# Fitting a nanobody to a plant U-box domain

How does a binder cover exposed hydrophobic side chains while satisfying the charges and backbone groups between them? The U-box domain of Arabidopsis thaliana U-box domain-containing protein 28 poses this problem. The structures and binding effects described here may be plausible, but all are computed, not measured.

Target sequence: TVPCFFKCPISLDVMKSPVSLSTGVTYDRVSIQRWLDDGNNTCPATMQILQNKEFVPNLTLHRLIDHWSDSINRR

Starting nanobody: QVQLVESGGGLVQPGGSLRLSCAASGFTVSNSAMTWVRQAPGKGPEWIATIFPGGTPYYDDSTKGRFTISRDNAKNTLYLQMTSLKPEDTALYYCAKLKFIYGGGGGVEIDYRGPGTQVTVSS

Numbering is sequential along each chain, not an antibody scheme. The binder's CDR2 loop lies against target Ile10, Trp35 and Pro44, while CDR3 reaches target Cys4, Phe5, Pro9 and Leu12. Each step mutates the baseline, the best design so far.

## Step 1: T56N, F100Y, I101Y

What do two tyrosines in CDR3 and an asparagine in CDR2 do?

Result: Predicted affinity is much lower, so the baseline stays. Binder Thr56 rests on target Trp35, Phe100 on target Pro9 and Ala45, and Ile101 on target Cys4 and Phe5. Added bulk or polarity may disturb this packing, but the variant cannot be placed reliably.

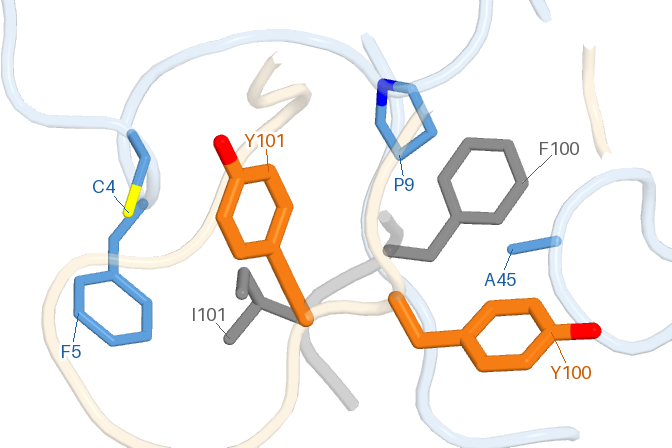
F100Y and I101Y overlaid on the baseline pose, with old side chains gray, new ones orange, and target Cys4, Phe5, Pro9 and Ala45 blue. Each close-up shows one of several predicted models, with close polar atoms joined by dashes; the text counts only contacts that most of the models share.

## Step 2: Y58T, F100Y, V108E

How does a new charge fare alongside changes at two aromatic positions?

Result: The set is predicted to be very harmful and is dropped. Binder Tyr58 hydrogen-bonds to target Arg34, and binder Val108 fits against target Lys7, Pro9 and Leu12. Despite the lysine, glutamate may be costly in such nonpolar company.

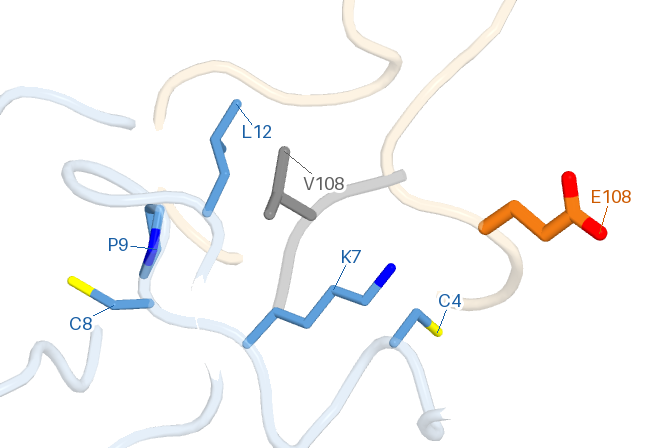
V108E overlaid on the baseline pose, near target Lys7, Pro9 and Leu12.

## Step 3: T56N, Y59L, Y102T

What if two tyrosines shrink and binder position 56 gains an amide?

Result: Predicted affinity is higher, and this becomes the baseline. Binder Asn56 keeps the contact with target Trp35 and adds a hydrogen bond to target Asn40, plausibly through its longer reach. Binder Leu59 bonds through its backbone to target Arg34, which the tyrosine only grazes.

Binder Thr102 gives up tyrosine's packing on target Val25, Ala45 and Thr46 and its bond to the Ala45 backbone. Elsewhere, binder Gly105 gains hydrogen bonding to target Thr26, while binder Tyr58 meets target Ser31 and loses its bond to Arg34. The gains apparently outweigh the losses.

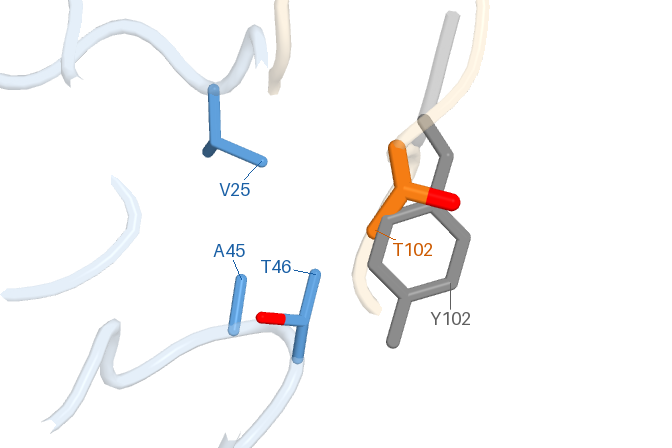
Y102T beside target Val25, Ala45 and Thr46.

## Step 4: Y58L, L59Q, V108A

What comes of trimming two contact residues and adding a glutamine?

Result: The modelled interaction gets much weaker, and the baseline holds. Binder Tyr58 covers target Ile10, Ser31 and Arg34. Shrinking it along with binder Val108, beside target Pro9 and Leu12, may loosen both loops.

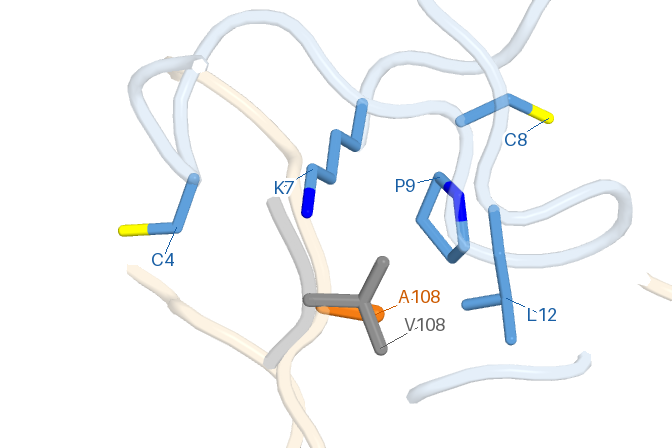
V108A beside target Lys7, Pro9 and Leu12.

## Step 5: F52I, L59Q, V108K

How do isoleucine, glutamine and lysine serve here?

Result: They are computed to be strongly unfavorable and are discarded. Binder Phe52 sits among target Ile10, Trp35 and Pro44, where isoleucine offers no flat face. Binder Lys108 may also repel target Lys7.

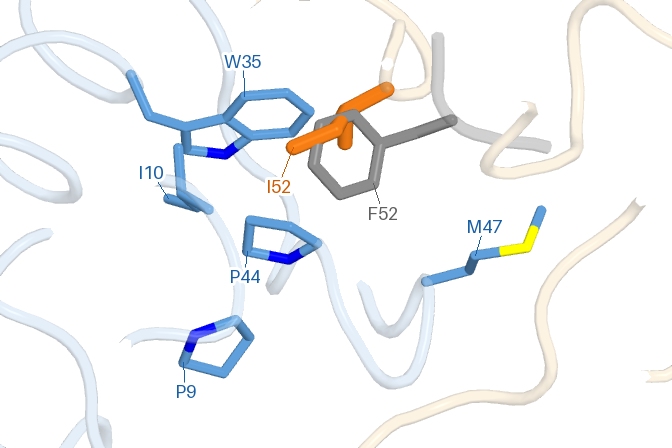
F52I among target Ile10, Trp35 and Pro44.

## Step 6: F52W, Y58L, F100Y

Suppose one ring grows, another goes and a third gains a hydroxyl?

Result: The modelled interaction gets much stronger, and all three mutations enter the baseline. Binder Trp52 keeps phenylalanine's partners, reaches target Met47 and hydrogen-bonds to the backbone of target Pro44. An indole, broad and bearing an NH donor, seems suited to a hydrophobic patch edged by a carbonyl.

Binder Leu58 retains only target Arg34, and binder Tyr100 still meets target Pro9 and Ala45. Binder Trp47 gains packing on target Ile10 and Ser11, and binder Gly106 bonds to the backbone of target Phe5, though some hydrogen bonding to target Leu12 and Thr26 goes. No single mutation can claim the gain.

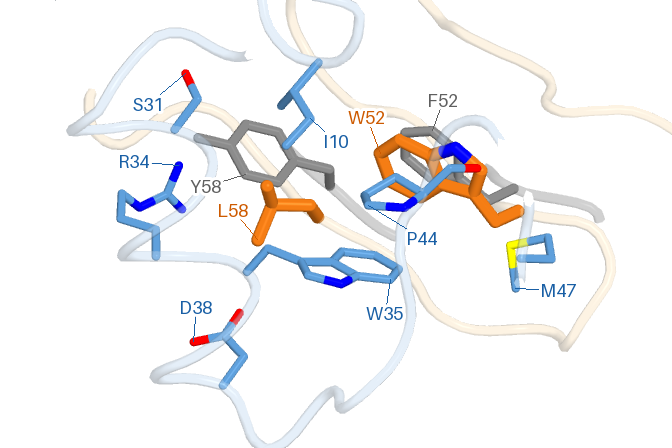
F52W and Y58L with target Ile10, Arg34, Trp35, Pro44 and Met47.

## Step 7: W52I, L58F, G105H

What if CDR2's aromatic ring changes position while CDR3 gains a histidine?

Result: Predicted affinity is far lower, leaving the baseline unchanged. Isoleucine cannot donate binder Trp52's bond to target Pro44, and histidine may disrupt binder Gly105's backbone pairing with target Thr26.

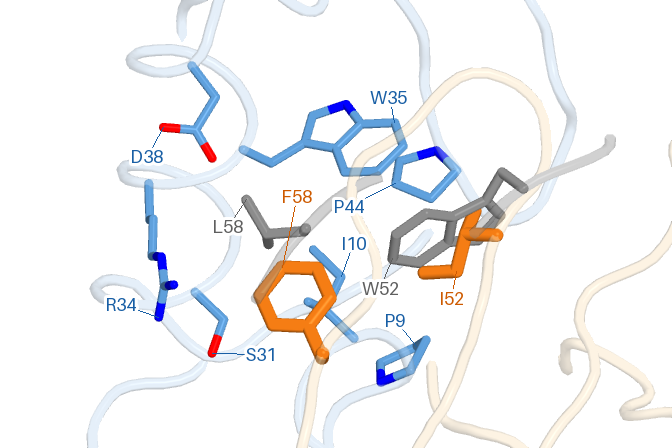
W52I and L58F with target Ile10, Arg34, Trp35 and Pro44.

## Step 8: T35S, G54S, L98V

How much do three modest substitutions matter?

Result: Together they are predicted to be very harmful and are not kept. Binder Leu98 presses on target Leu12, which binder Thr35 brushes, so shortening them may leave a gap. Binder Gly54 only skims target Met47. These contacts hardly explain so large a loss.

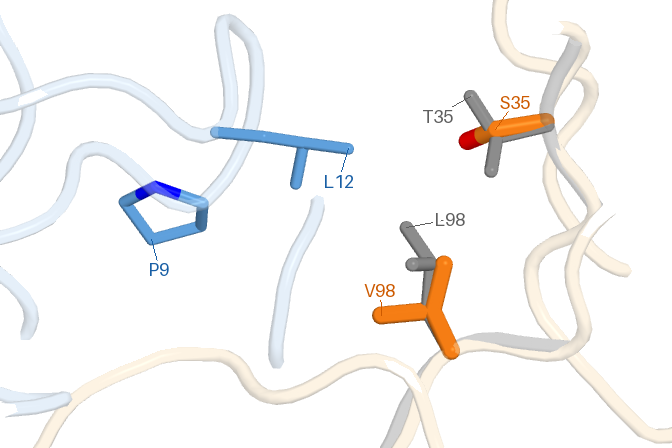
L98V and T35S overlaid on the baseline pose, near target Pro9 and Leu12.

## Step 9: W52Y, T102Y, G107M

What do two tyrosines and a methionine bring?

Result: The combination is computed to be highly unfavorable, and the baseline stands. Tyrosine at binder position 52 probably cannot reproduce the bond to target Pro44. Methionine may crowd the spot where binder Gly107 pairs with the backbone of target Cys4.

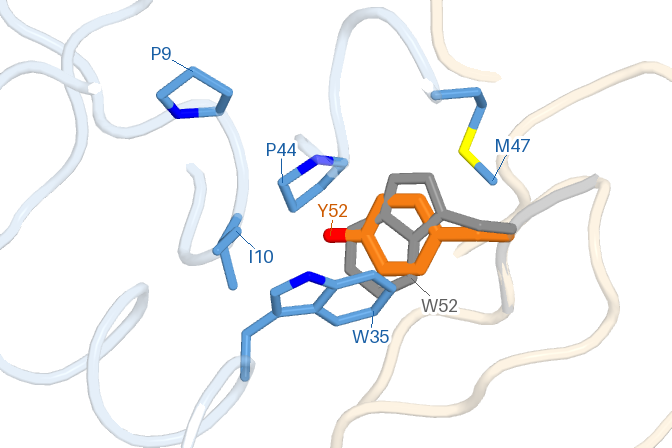
W52Y among target Ile10, Trp35, Pro44 and Met47.

## Step 10: W52L, L59Q, G107Y

What if CDR2 takes leucine and glutamine while CDR3 takes a ring?

Result: The modelled interaction weakens sharply, so nothing carries forward. Leucine likely covers less of target Trp35 and Met47 than the indole does, and tyrosine may obstruct the approach to target Cys4.

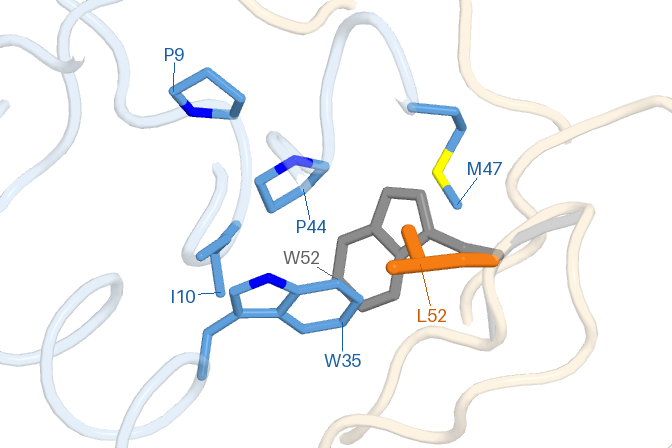
W52L overlaid on the baseline pose, among target Ile10, Trp35, Pro44 and Met47.

## Step 11: Y100D, G105L, V108D

How does CDR3 respond to two aspartates and a leucine?

Result: Predicted affinity is much lower, and the baseline remains. Binder Tyr100 and Val108 both touch target Pro9, where carboxylates would probably shed water with little compensation. Leucine may also strain the backbone bond to target Thr26.

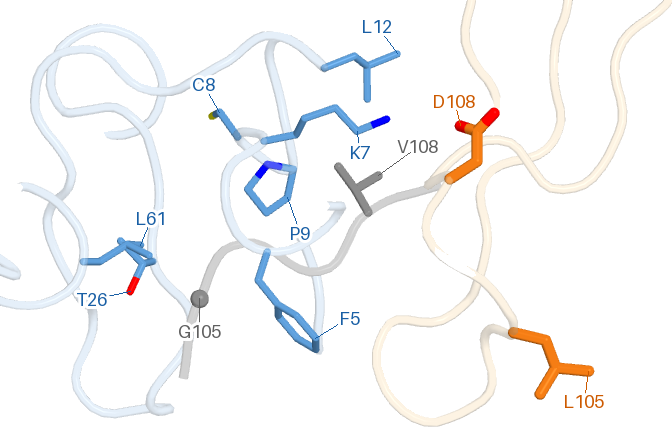
V108D and G105L overlaid on the baseline pose, near target Pro9, Leu12 and Thr26.

## Step 12: Y100E, T102F, G103S

What happens with an acid at binder position 100 and a ring and serine nearby?

Result: The trio is predicted to be severely harmful and is set aside. Glutamate seems a poor substitute for a ring against target Pro9 and Ala45. Binder Thr102 and Gly103 scarcely reach target Phe5, so their part is unclear.

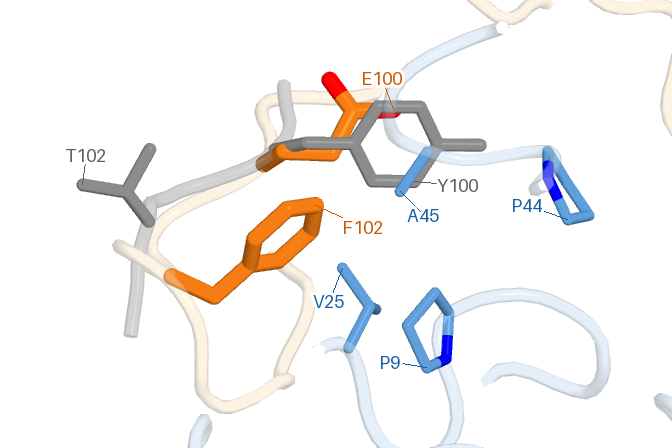
Y100E and T102F near target Pro9, Val25 and Ala45.

## Step 13: L98F, Y100M, G107L

What if every incoming side chain is hydrophobic?

Result: The modelled interaction gets far weaker, and the baseline is retained. Binder Leu98 and Tyr100 already cover target Leu12 and Pro9, respectively, and binder Gly107 bonds through its backbone. Shape may matter more here than greasiness.

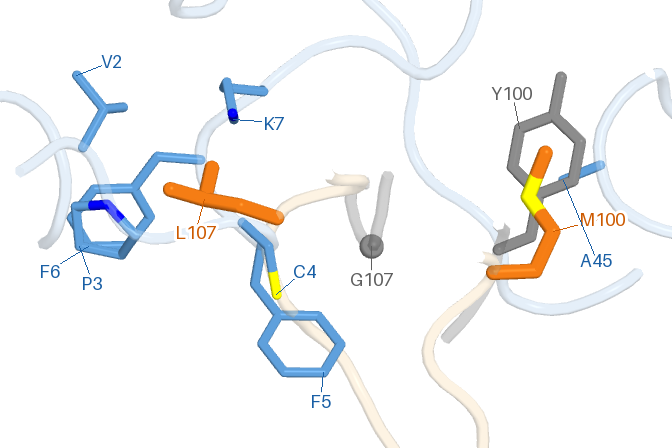
Y100M and G107L overlaid on the baseline pose, near target Cys4, Phe5 and Ala45.

## Step 14: Y100F, G107W, E109L

How does restoring phenylalanine combine with tryptophan and leucine?

Result: The set is computed to be very unfavorable and is left behind. Binder Gly107 and Glu109 both contact target Cys4. Earlier baselines accommodate binder Phe100, so suspicion falls on the other mutations, without proof.

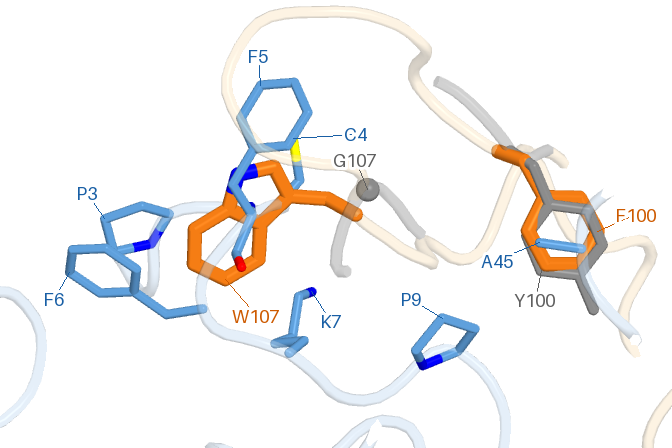
G107W and Y100F overlaid on the baseline pose, near target Cys4, Pro9 and Ala45.

## Step 15: L59W, Y100I, G107R

What about arginine in the glycine run, with tryptophan and isoleucine elsewhere?

Result: Predicted affinity is far lower, so the baseline stays. Binder Leu59 and Gly107 use their backbones to bond to target Arg34 and Cys4, and larger side chains could displace them. Isoleucine also removes the ring against target Pro9.

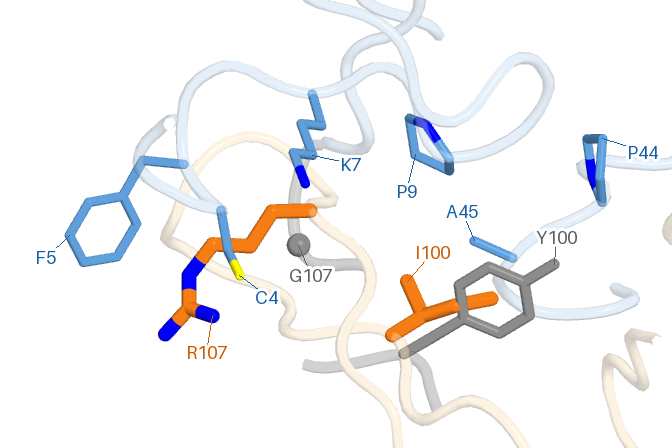
Y100I and G107R near target Cys4, Lys7, Pro9 and Ala45.

## Step 16: N56T, L59Y, G106S

What follows from two reversions and one small serine?

Result: They are predicted to be highly harmful and are not adopted. Reverting binder Asn56 and Leu59 may forfeit bonds to target Asn40 and Arg34. Serine may also disfavor the conformation that pairs binder Gly106 with target Phe5.

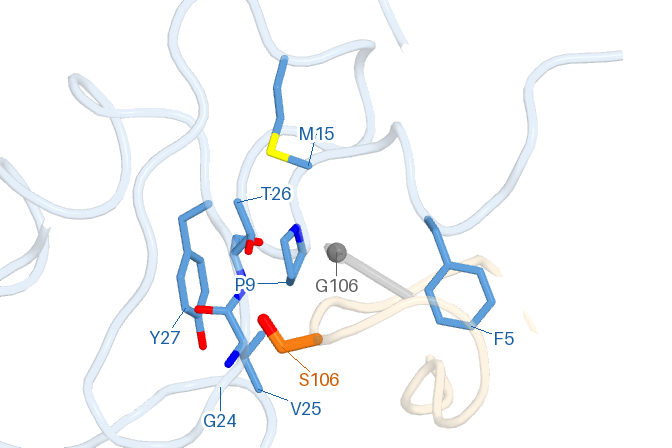
G106S overlaid on the baseline pose, near target Phe5 and Thr26.

## Step 17: V29I, S32N, G104P

What does proline in the glycine run do, alongside two CDR1 mutations?

Result: The modelled interaction gets stronger, giving a new baseline. Where binder Gly104 offers a backbone bond to target Thr26, Pro104 instead rests against target Phe5 and may stiffen the loop. Binder positions 29 and 32 make no lasting target contact before or after, though indirect effects are possible.

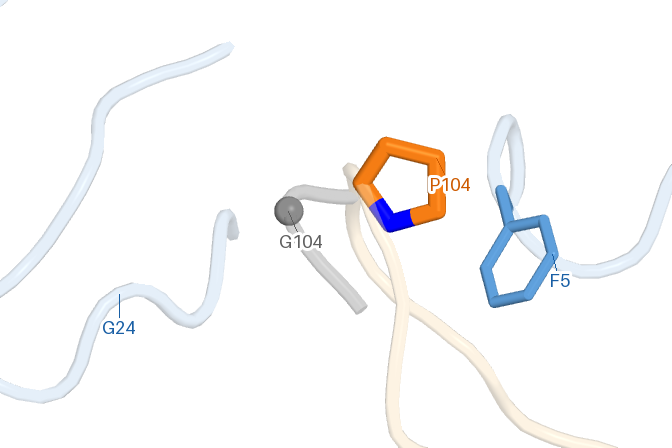
G104P beside target Phe5 and Gly24.

## The resulting design and what this target wants

The best design comes from step 17 and carries V29I, S32N, F52W, T56N, Y58L, Y59L, F100Y, Y102T and G104P. Its predicted affinity is much higher than the starting nanobody's, and its interface is modelled with confidence.

Final sequence: QVQLVESGGGLVQPGGSLRLSCAASGFTISNNAMTWVRQAPGKGPEWIATIWPGGNPLLDDSTKGRFTISRDNAKNTLYLQMTSLKPEDTALYYCAKLKYITGPGGGVEIDYRGPGTQVTVSS

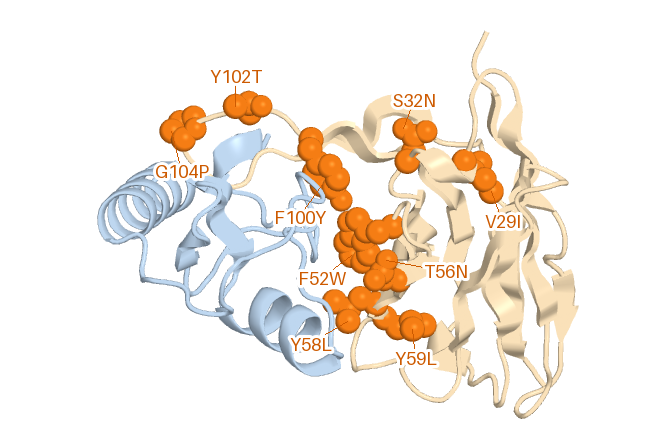
The final complex, with the target pale blue, the binder pale orange and mutated side chains as orange spheres.

The predictions favor well-fitted hydrophobic packing edged by hydrogen bonds. In CDR2, that means Trp52 against target Ile10, Trp35, Pro44 and Met47, and Asn56 reaching target Asn40. Binder Asp61 forms a salt bridge with target Arg34. Around target Pro9 and Leu12, the favored binder has aromatic rings at positions 47 and 100 and aliphatic side chains at 98 and 108. Binder Ile101 and Pro104 cover target Phe5, while glycines 105 to 107 pair with the target's backbone.

The predictions argue against aliphatic residues at binder position 52, charges at 100 or 108, and side chains at 105 to 107. Because the mutations come in groups, each preference remains an inference.